Engineer: The target is the catalytic domain of a D-isomer specific 2-hydroxyacid dehydrogenase from Eubacteriales, and the binder is an antibody Fv.

Target: MGNMVRILITDGMDKNATTKLIESGFEVVEKHYEVEELKEKVKEFDVIVVRSATKIRKPIIDKALETKRLKLIIRGGVGVDNIDVNYAMEHGIQVMNTPNASSISVAELTIGHMFALARYIYILPMLL

Starting design: VH: EVQLQQSGAELVRAGSSVKMSCKASGYTSPYYFMNWVKQRPGQGLEWIGYIYSDGDVTKYNEKFKGKTTLTVDKSSSTAYMQLRSLTSEDSAVYFCARFDNPDDNEMKIYWGQGTTLTVSS VL: DIQMTQTTSSLSASLGDRVTISCRASQDIYSDLNWYQQKPDGTVSLLIYYASKLASGVPSRFSGSGSGTDYSLTISNLEQEDIATYFCQQDFTYLLTFGGGTKLEIK

A model of the two together, with the target as the first chain:
């Protein structure tokens, strides 16, 4: 439980894709938070998946940096205007998009990226 | 292109309730916020609240909390707003405004044509 | 809540003029600002999003600028069809707030 990767999905995802993430050993929370709530909630997650509506601006990133837990921001789709990409990456938070914007592509990208970033043995057994 | 069609004008008595609709047609994203906005004659735009496309997440302007209930019927792509305990202060045009959550950088915000509500004594 | 202020409530200008409408936010909104046009018949449409991006189908004589707390909408070469009320609106938060509007009239 304490070592489980927690993923926040702010703007919805196909149920088959969220099921696949859970079966792969991730804890998935699918919920939209207002900006003031998100400032505190972002500290509880390793990965956040957004579409265009959730704005990941400096105030959110600053809060995430208080704990340094957040490692990855995934934008479902090709656009990243809603994310302060340079600020996030300069402070060790990776930002990726999913050009096809499919929920299954987001799940597979999340799994593959966590392997590339973390290299933790317990993550790998949970995917198998 | 998305079109939002709102229900027709309403003339209702004070103290009653009214339920108005906002139906989307054309290609639509399944991920959106349906916002509702009030405009009294000669006045500006006042945000009422939103409902997220999942039908469960709502947020209301404090001024309208208790006055308003927002719902969505996903199968018909129709959003509803109910106003209760009507007074003359509720006489206004009510807009739905759909904020789509697309997969590119293009912002897609669509407005319905408005529903005129007149509350009589 | 984020207050949006348009200090000019109405504005008169001549055809062909360049017109600037101002909008101020009570805090930084990180360019998460939209501009809307409300025609005299009551129809509302998006003009500008993300402070400066032109919405699809909007004439290029419309432009937006600004950052932080101060934003502007500019209409170059004013046309008769530009008679409308213009509203700014922040969407940095989902608790949407609108400016009071600026009504544009042709002399």
């Amino acid at each position: 439980m304490g070592n489980m990767v927690r993923i926040l999905i702010t703007d919805g995802m196909d149920k088959n894709a969220t099921t696949k993430l859970i079966e792969s050993g991730f804890e998935v929370v699918e919920k939209h938070y207002e900006v003031e709530e998100l400032k505190e909630k972002v500290k509880e997650f390793d990965v956040i998946v957004v579409r265009s509506a959730t704005k990941i601006r400096k105030p959110i990133i600053d809060k995430a940096l208080e704990t340094k837990r957040l490692k990855l921001i995934i934008r479902g789709g090709v656009g990243v205007d809603n994310i302060d990409v340079n600020y996030a990456m300069e402070h060790g938070i990776q930002v990726m998009n999913t050009p096809n914007a499919s929920s299954i592509s987001v799940a597979e990208l999340t799994i593959g990226h966590m392997f590339a970033l973390a290299r933790y043995i317990y993550i790998l057994p949970m995917l198998l | 292109e998305v079109q939002l069609q709102q229900s027709g004008a309403e003339l209702v008595r004070a103290g009653s309730s009214v339920k108005m609709s906002c139906k989307a047609s054309g290609y639509t994203s399944p991920y959106y916020f349906m916002n509702w906005v009030k405009q009294r004659p000669g006045q500006g735009l006042e945000w009422i609240g939103y409902i997220y496309s999942d039908g469960d997440v709502t947020k209301y302007n404090e001024k309208f909390k208790g006055k308003t209930t927002l719902t969505v019927d996903k199968s018909s792509s129709t959003a509803y707003m109910q106003l209760r305990s009507l007074t003359s202060e509720d006489s206004a045009v009510y807009f739905c405004a759909r904020f789509d959550n697309p997969d590119d950088n293009e912002m897609k915000i669509y407005w319905g044509q408005g529903t005129t509500l007149t509350v009589s004594s | 809540d984020i207050q949006m202020t348009q200090t000019t409530s109405s504005l008169s200008a001549s055809l062909g003029d360049r017109v600037t409408i101002s909008c101020r936010a009570s805090q930084d909104i990180y360019s998460d600002l939209n501009w809307y046009q409300q025609k005299p018949d009551g129809t509302v449409s998006l003009l500008i999003y993300y402070a400066s991006k032109l919405a699809s189908g909007v004439p290029s004589r419309f432009s937006g600028s600004g950052s932080g707390t101060d934003y502007s909408l500019t209409i170059s070469n004013l046309e008769q069809e530009d008679i409308a009320t213009y509203f700014c609106q922040q969407d940095f938060t989902y608790l949407l707030t609108f400016g009071g509007g600026t009504k544009l009239e042709i002399k």

How does it sit?

Analyst: All structures and outcomes here come from computation, not measurement. H: and L: mark the antibody's heavy and light chains, each numbered sequentially, and unprefixed residues are the target's.

CDR-H3 lies along target loops at R51 to A53 and V78 to D81, also hydrogen bonding to R75. The other heavy loops reach D11, G12 and H32. The light chain forms salt bridges with K55, R57 and D81, and sets aromatic rings against H32, E34, V35 and P59.

Engineer: Take H:D100N with L:D32N. H:D100 grazes S52, while L:D32, in CDR-L1, rests against K55 and forms a salt bridge with R57.

Analyst: This variant is predicted to bind far more weakly, with no reliable pose. Removing a negative charge beside K55 and R57 is a plausible cause, though H:D100N may contribute.

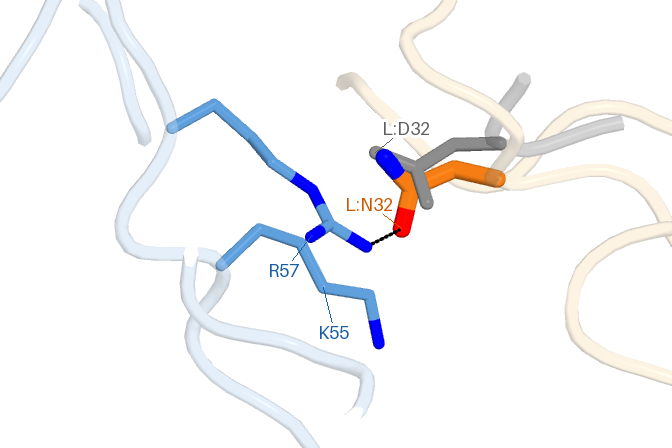
L:D32N near K55 and R57, with the old side chain gray, the new one orange and target residues blue. The close-ups each come from a single predicted structure, whose polar contacts are dashed; the text follows the consensus of the predictions, so the two can differ.

Engineer: What about L:D32E with L:K53L? L:K53, in CDR-L2, pairs with D81.

Analyst: It comes out far behind in the prediction, and its placement is uncertain. Glutamate keeps the charge but may be too long, and leucine cannot form the D81 salt bridge. Either could be responsible.

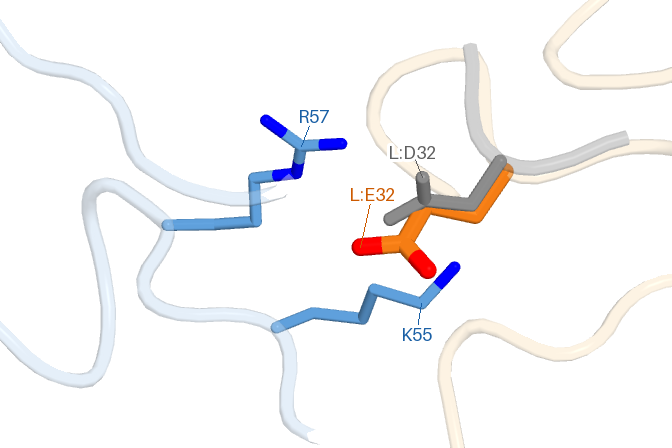
L:D32E near K55 and R57, with the variant laid onto the earlier design's pose.

Engineer: In CDR-L3, L:D91 forms a salt bridge with K55, and L:F92 lies against V35 and R57. How do L:D91E and L:F92N fare?

Analyst: They are predicted to be severely damaging. Without a trustworthy pose, I can only suggest that asparagine covers V35 poorly or that glutamate misplaces the charge.

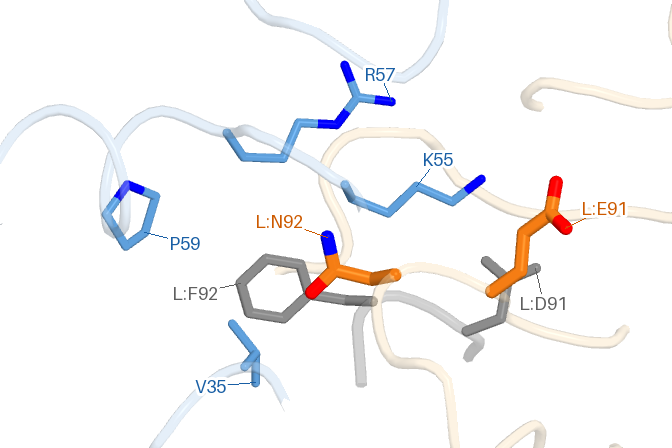
L:F92N and L:D91E with V35, K55, R57 and P59.

Engineer: And H:Y52S with L:D32S? H:Y52, in CDR-H2, touches D11 and hydrogen bonds to its backbone, and L:D32 has its R57 salt bridge.

Analyst: That is a much poorer predicted binder, with no dependable arrangement. Serine is probably too short to replace the tyrosine's contacts, and it lacks the aspartate's charge.

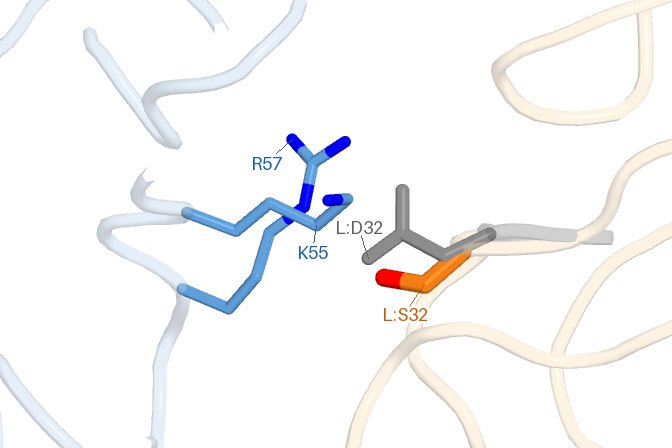
L:D32S beside K55 and R57.

Engineer: Consider H:Y50T with L:F92I. H:Y50, in CDR-H2, only brushes H32, while L:F92 covers V35 and R57.

Analyst: The pair is predicted to destabilize the complex greatly, leaving the pose unresolved. Isoleucine is hydrophobic, so a flat ring may matter at L:92, but H:Y50T also removes a ring.

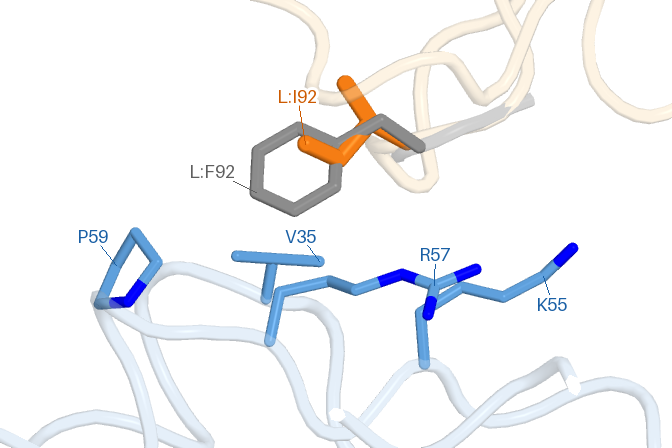
L:F92I near V35, K55, R57 and P59, with the variant overlaid on the earlier design's pose.

Engineer: What of H:Y31F and L:L95P? H:Y31, in CDR-H1, leans on G12 and R51, and L:L95 just reaches E34.

Analyst: The variant is predicted to bind more weakly. Phenylalanine keeps the tyrosine's contacts, while proline makes no lasting contact. H:K59 gains a salt bridge with E34, but L:T93 leaves V35, L:Y94 leaves H32, and H:Y52 stops resting against D11. Proline may be distorting CDR-L3.

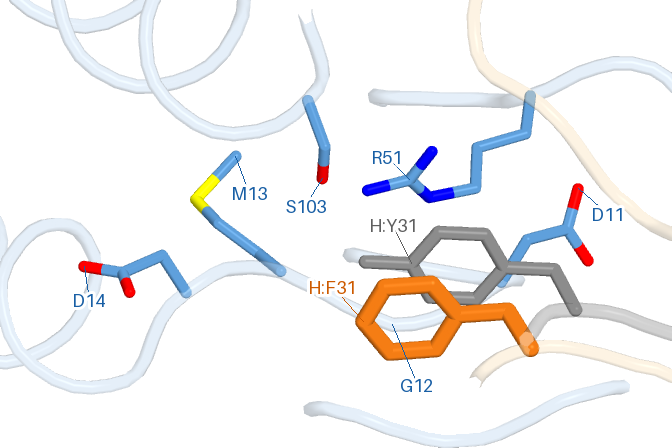
H:Y31F among D11, G12, M13 and R51.

Engineer: H:F33, in CDR-H1, sits against H32 and A53, and H:Y50 skims H32. What happens with H:F33L and H:Y50K?

Analyst: They are predicted to be tolerated, with no clear gain, so the starting design remains the working design. Leucine loses steady contact with the target, while lysine forms a salt bridge with E34. With other contacts shifting too, gains and losses may cancel.

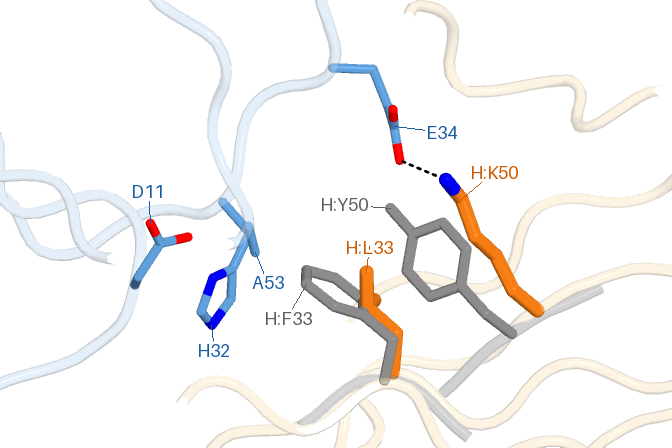
H:F33L and H:Y50K with D11, H32, E34 and A53.

Engineer: How about H:K59S with H:N101Y? H:K59 is marginally in touch with E34. H:N101, in CDR-H3, nestles against D11, R51 and A53 and hydrogen bonds along R51 to A53.

Analyst: The prediction puts this far behind and gives no credible pose. A bulky tyrosine probably cannot fit where asparagine bonds so closely to the backbone, although that substitution is not isolated.

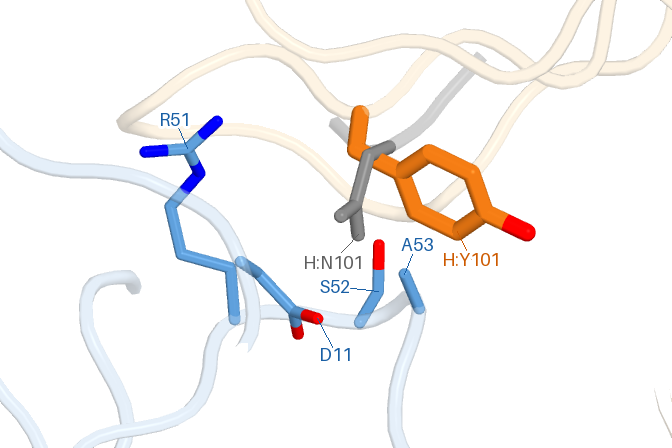
H:N101Y with D11, R51, S52 and A53.

Engineer: Take H:Y50R with H:D103E. H:Y50 has its faint contact with H32. H:D103 touches A101, and its backbone hydrogen bonds to R75 and V78.

Analyst: This is a poorer predicted binder. Arginine bonds to H32 and pairs with E34, and glutamate pairs with R51 and bonds to S103. However, the H:103 bond to R75 disappears, as do those from H:N105 to the V80 and D81 backbone. New salt bridges apparently do not make up for a disturbed CDR-H3.

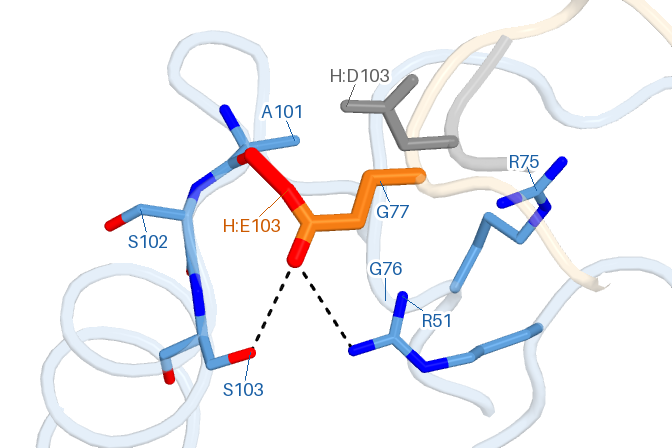
H:D103E with R51, R75, A101 and S103.

Engineer: What about H:P102T and H:N105D? H:P102 touches S52, and its backbone bonds to R75. H:N105 lies against G79 and D81, hydrogen bonding to V80 and D81.

Analyst: The variant is predicted to bind more tightly and becomes the working design. Threonine keeps the R75 bond and adds backbone bonds with S52, while aspartate settles against V78 in place of the old contacts. H:D100 gains a backbone bond to S52, though H:N101 loses some bonding. Unlike proline, threonine has a backbone NH to donate, which may help, but the two substitutions share the credit.

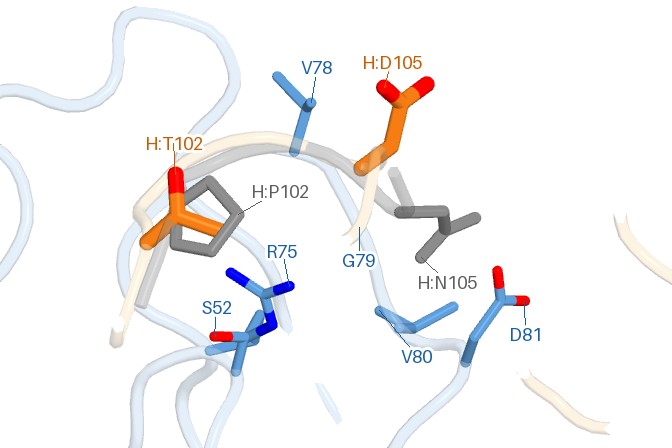
H:N105D and H:P102T with S52, R75, V78 and D81.

Engineer: From there, what do L:D32L and L:Y50R do? L:D32 meets K55 and R57, and L:Y50, in CDR-L2, rests on D81.

Analyst: They are predicted to be highly damaging, and no convincing pose emerges. Leucine removes a negative charge near this basic patch and arginine adds a positive one, which probably makes a poor match.

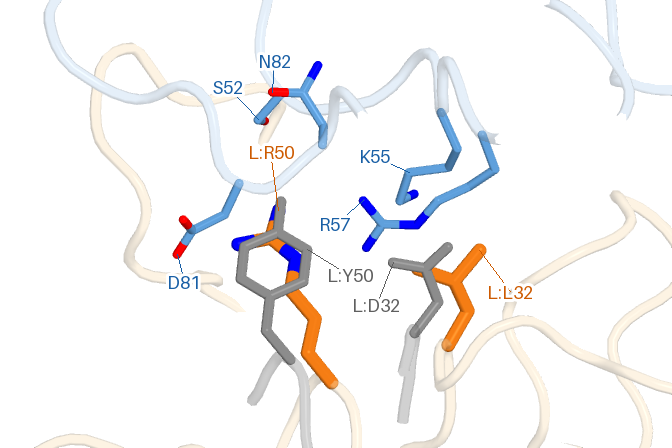
L:Y50R and L:D32L with K55, R57, D81 and N82.

Engineer: And L:Y50F with L:D91H? L:Y50 contacts D81, and L:D91 holds K55 through a salt bridge and a backbone bond.

Analyst: Predicted binding is about the same, so neither is carried forward. Phenylalanine touches D81 and N82, and histidine hydrogen bonds to K55 while keeping the backbone bond. The tyrosine hydroxyl and this salt bridge both seem dispensable in this combination.

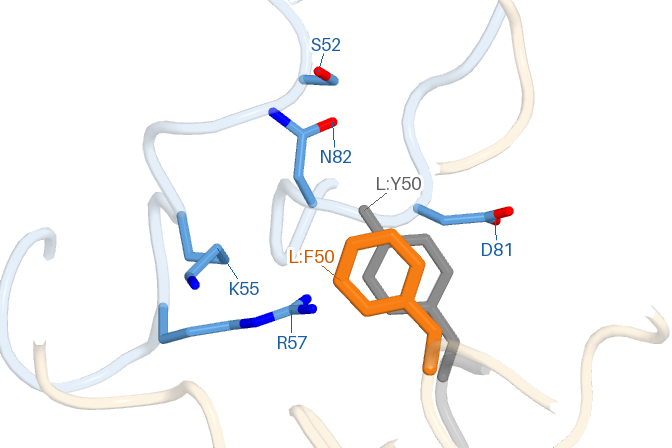
L:Y50F with K55, R57, D81 and N82.

Engineer: Consider H:Y52E with L:Y30L. H:Y52 now only grazes D11 and G12, while L:Y30, in CDR-L1, lies across R57 and P59.

Analyst: Binding is predicted to be much weaker, with the pose in doubt. Glutamate may repel D11, and leucine may cover R57 and P59 less well than a ring.

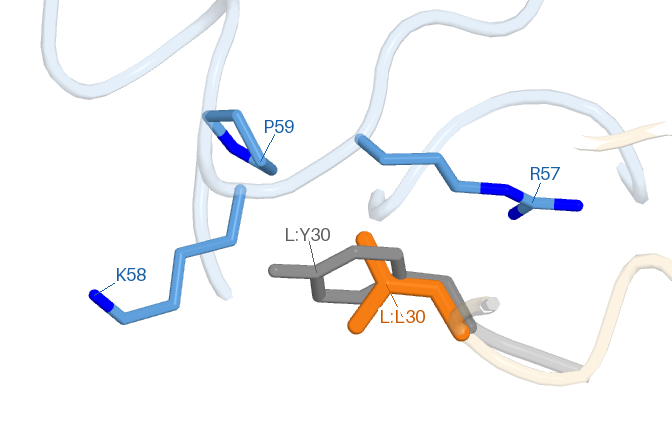
L:Y30L near R57, K58 and P59, with the variant placed on the earlier design's pose.

Engineer: What of H:F33I with L:D91N? H:F33 contacts H32 and A53, and L:D91 grips K55.

Analyst: It falls far behind in the prediction. Isoleucine hardly reaches H32 and A53, and asparagine hardly reaches K55. The bond from H:Y50 to E34 is lost, and CDR-H3 trades some hydrogen bonds for others. Both positions accepted substitutions earlier, but those variants gained an E34 salt bridge or kept hold of K55. This one may lack such compensation.

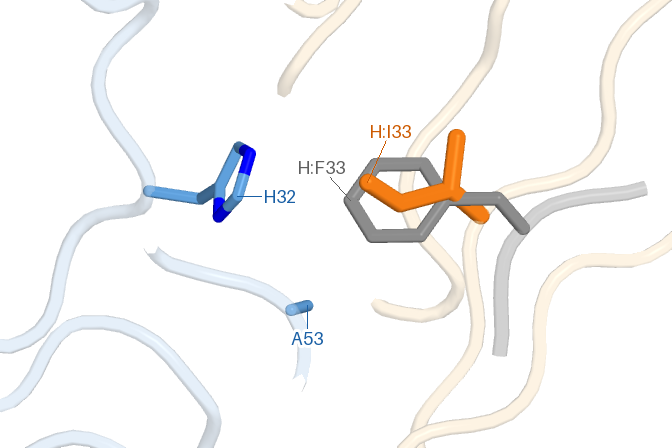
H:F33I beside H32 and A53.

Engineer: How do L:F92Y and L:Y94H fare? L:F92 lies against V35 and R57. L:Y94 touches H32, E34 and A53 and bonds to the backbone of A53 and T54.

Analyst: Together they are predicted to be advantageous, and both enter the working design. Tyrosine keeps the ring's contacts and adds K55. Histidine loses the T54 bond but hydrogen bonds to H32 and E34, including a backbone bond to E34. A retained ring and a better polar fit may each contribute.

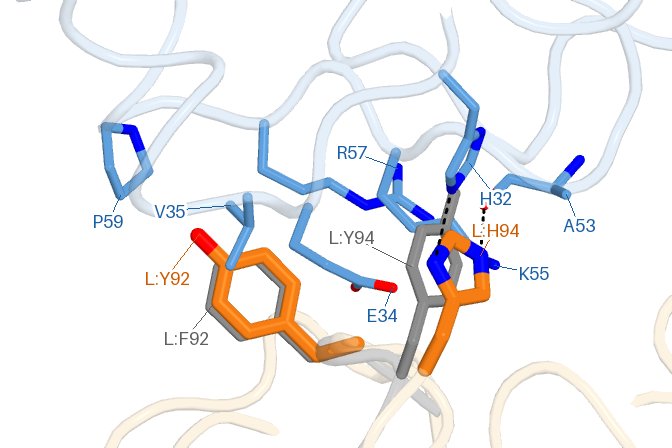
L:Y94H and L:F92Y with H32, E34, V35, A53, K55 and R57.

Engineer: And H:Y52R with L:H94K? In this working design, H:Y52 bonds to the D11 backbone, and L:H94 engages H32, E34 and A53.

Analyst: The variant comes out ahead in the prediction, and both are kept. Arginine only brushes T10, D11 and H32, and lysine retains just the backbone bond to E34. Elsewhere, H:V57 meets H32, H:Y31 shifts from R51 to D11, and CDR-H3 exchanges some bonds. The contacts do not explain the gain, though positive charge near D11 and E34 might help.

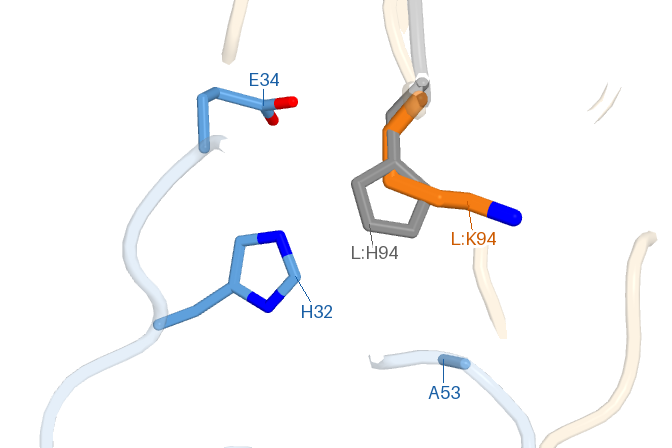
L:H94K with H32, E34 and A53.

Engineer: Which design is best overall?

Analyst: That one, carrying H:Y52R, H:P102T, H:N105D, L:F92Y and L:Y94K. It is a far better predicted binder than the start, with a confidently modelled interface.

Final design: VH: EVQLQQSGAELVRAGSSVKMSCKASGYTSPYYFMNWVKQRPGQGLEWIGYIRSDGDVTKYNEKFKGKTTLTVDKSSSTAYMQLRSLTSEDSAVYFCARFDNTDDDEMKIYWGQGTTLTVSS VL: DIQMTQTTSSLSASLGDRVTISCRASQDIYSDLNWYQQKPDGTVSLLIYYASKLASGVPSRFSGSGSGTDYSLTISNLEQEDIATYFCQQDYTKLLTFGGGTKLEIK

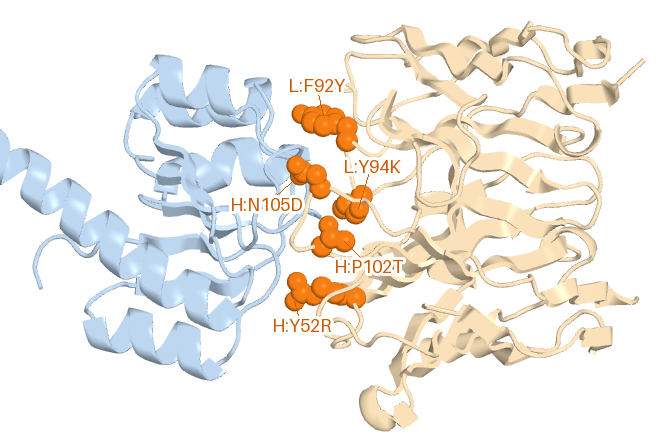
The whole final complex, with the target pale blue, the binder pale orange and side chains that differ from the start as orange spheres.

Engineer: So what does this target want?

Analyst: Substitutions came in pairs, so single positions remain inferences. The predictions favor a CDR-H3 that hydrogen bonds along R51 to A53, R75 and V78 to D81, largely through backbone atoms. That means compact polar residues: H:N101, H:T102, H:D103 and H:D105, although the last ends up near the like charge of D81.

At K55 and R57, they favor aspartate at L:32 and a side chain at L:91 that holds K55, such as aspartate or histidine. They favor rings at L:30 and L:92 over P59, R57 and V35, and keeping H:F33 against H32 and A53. D81 is served by L:K53 and a ring at L:50, while basic residues at H:52 and L:94 appear to suit the surface near D11 and E34.

They disfavor replacing L:D32, removing the L:92 ring, adding bulk at H:101, placing proline at L:95 or acid at H:52, and gaining salt bridges at the expense of CDR-H3's hydrogen bonds.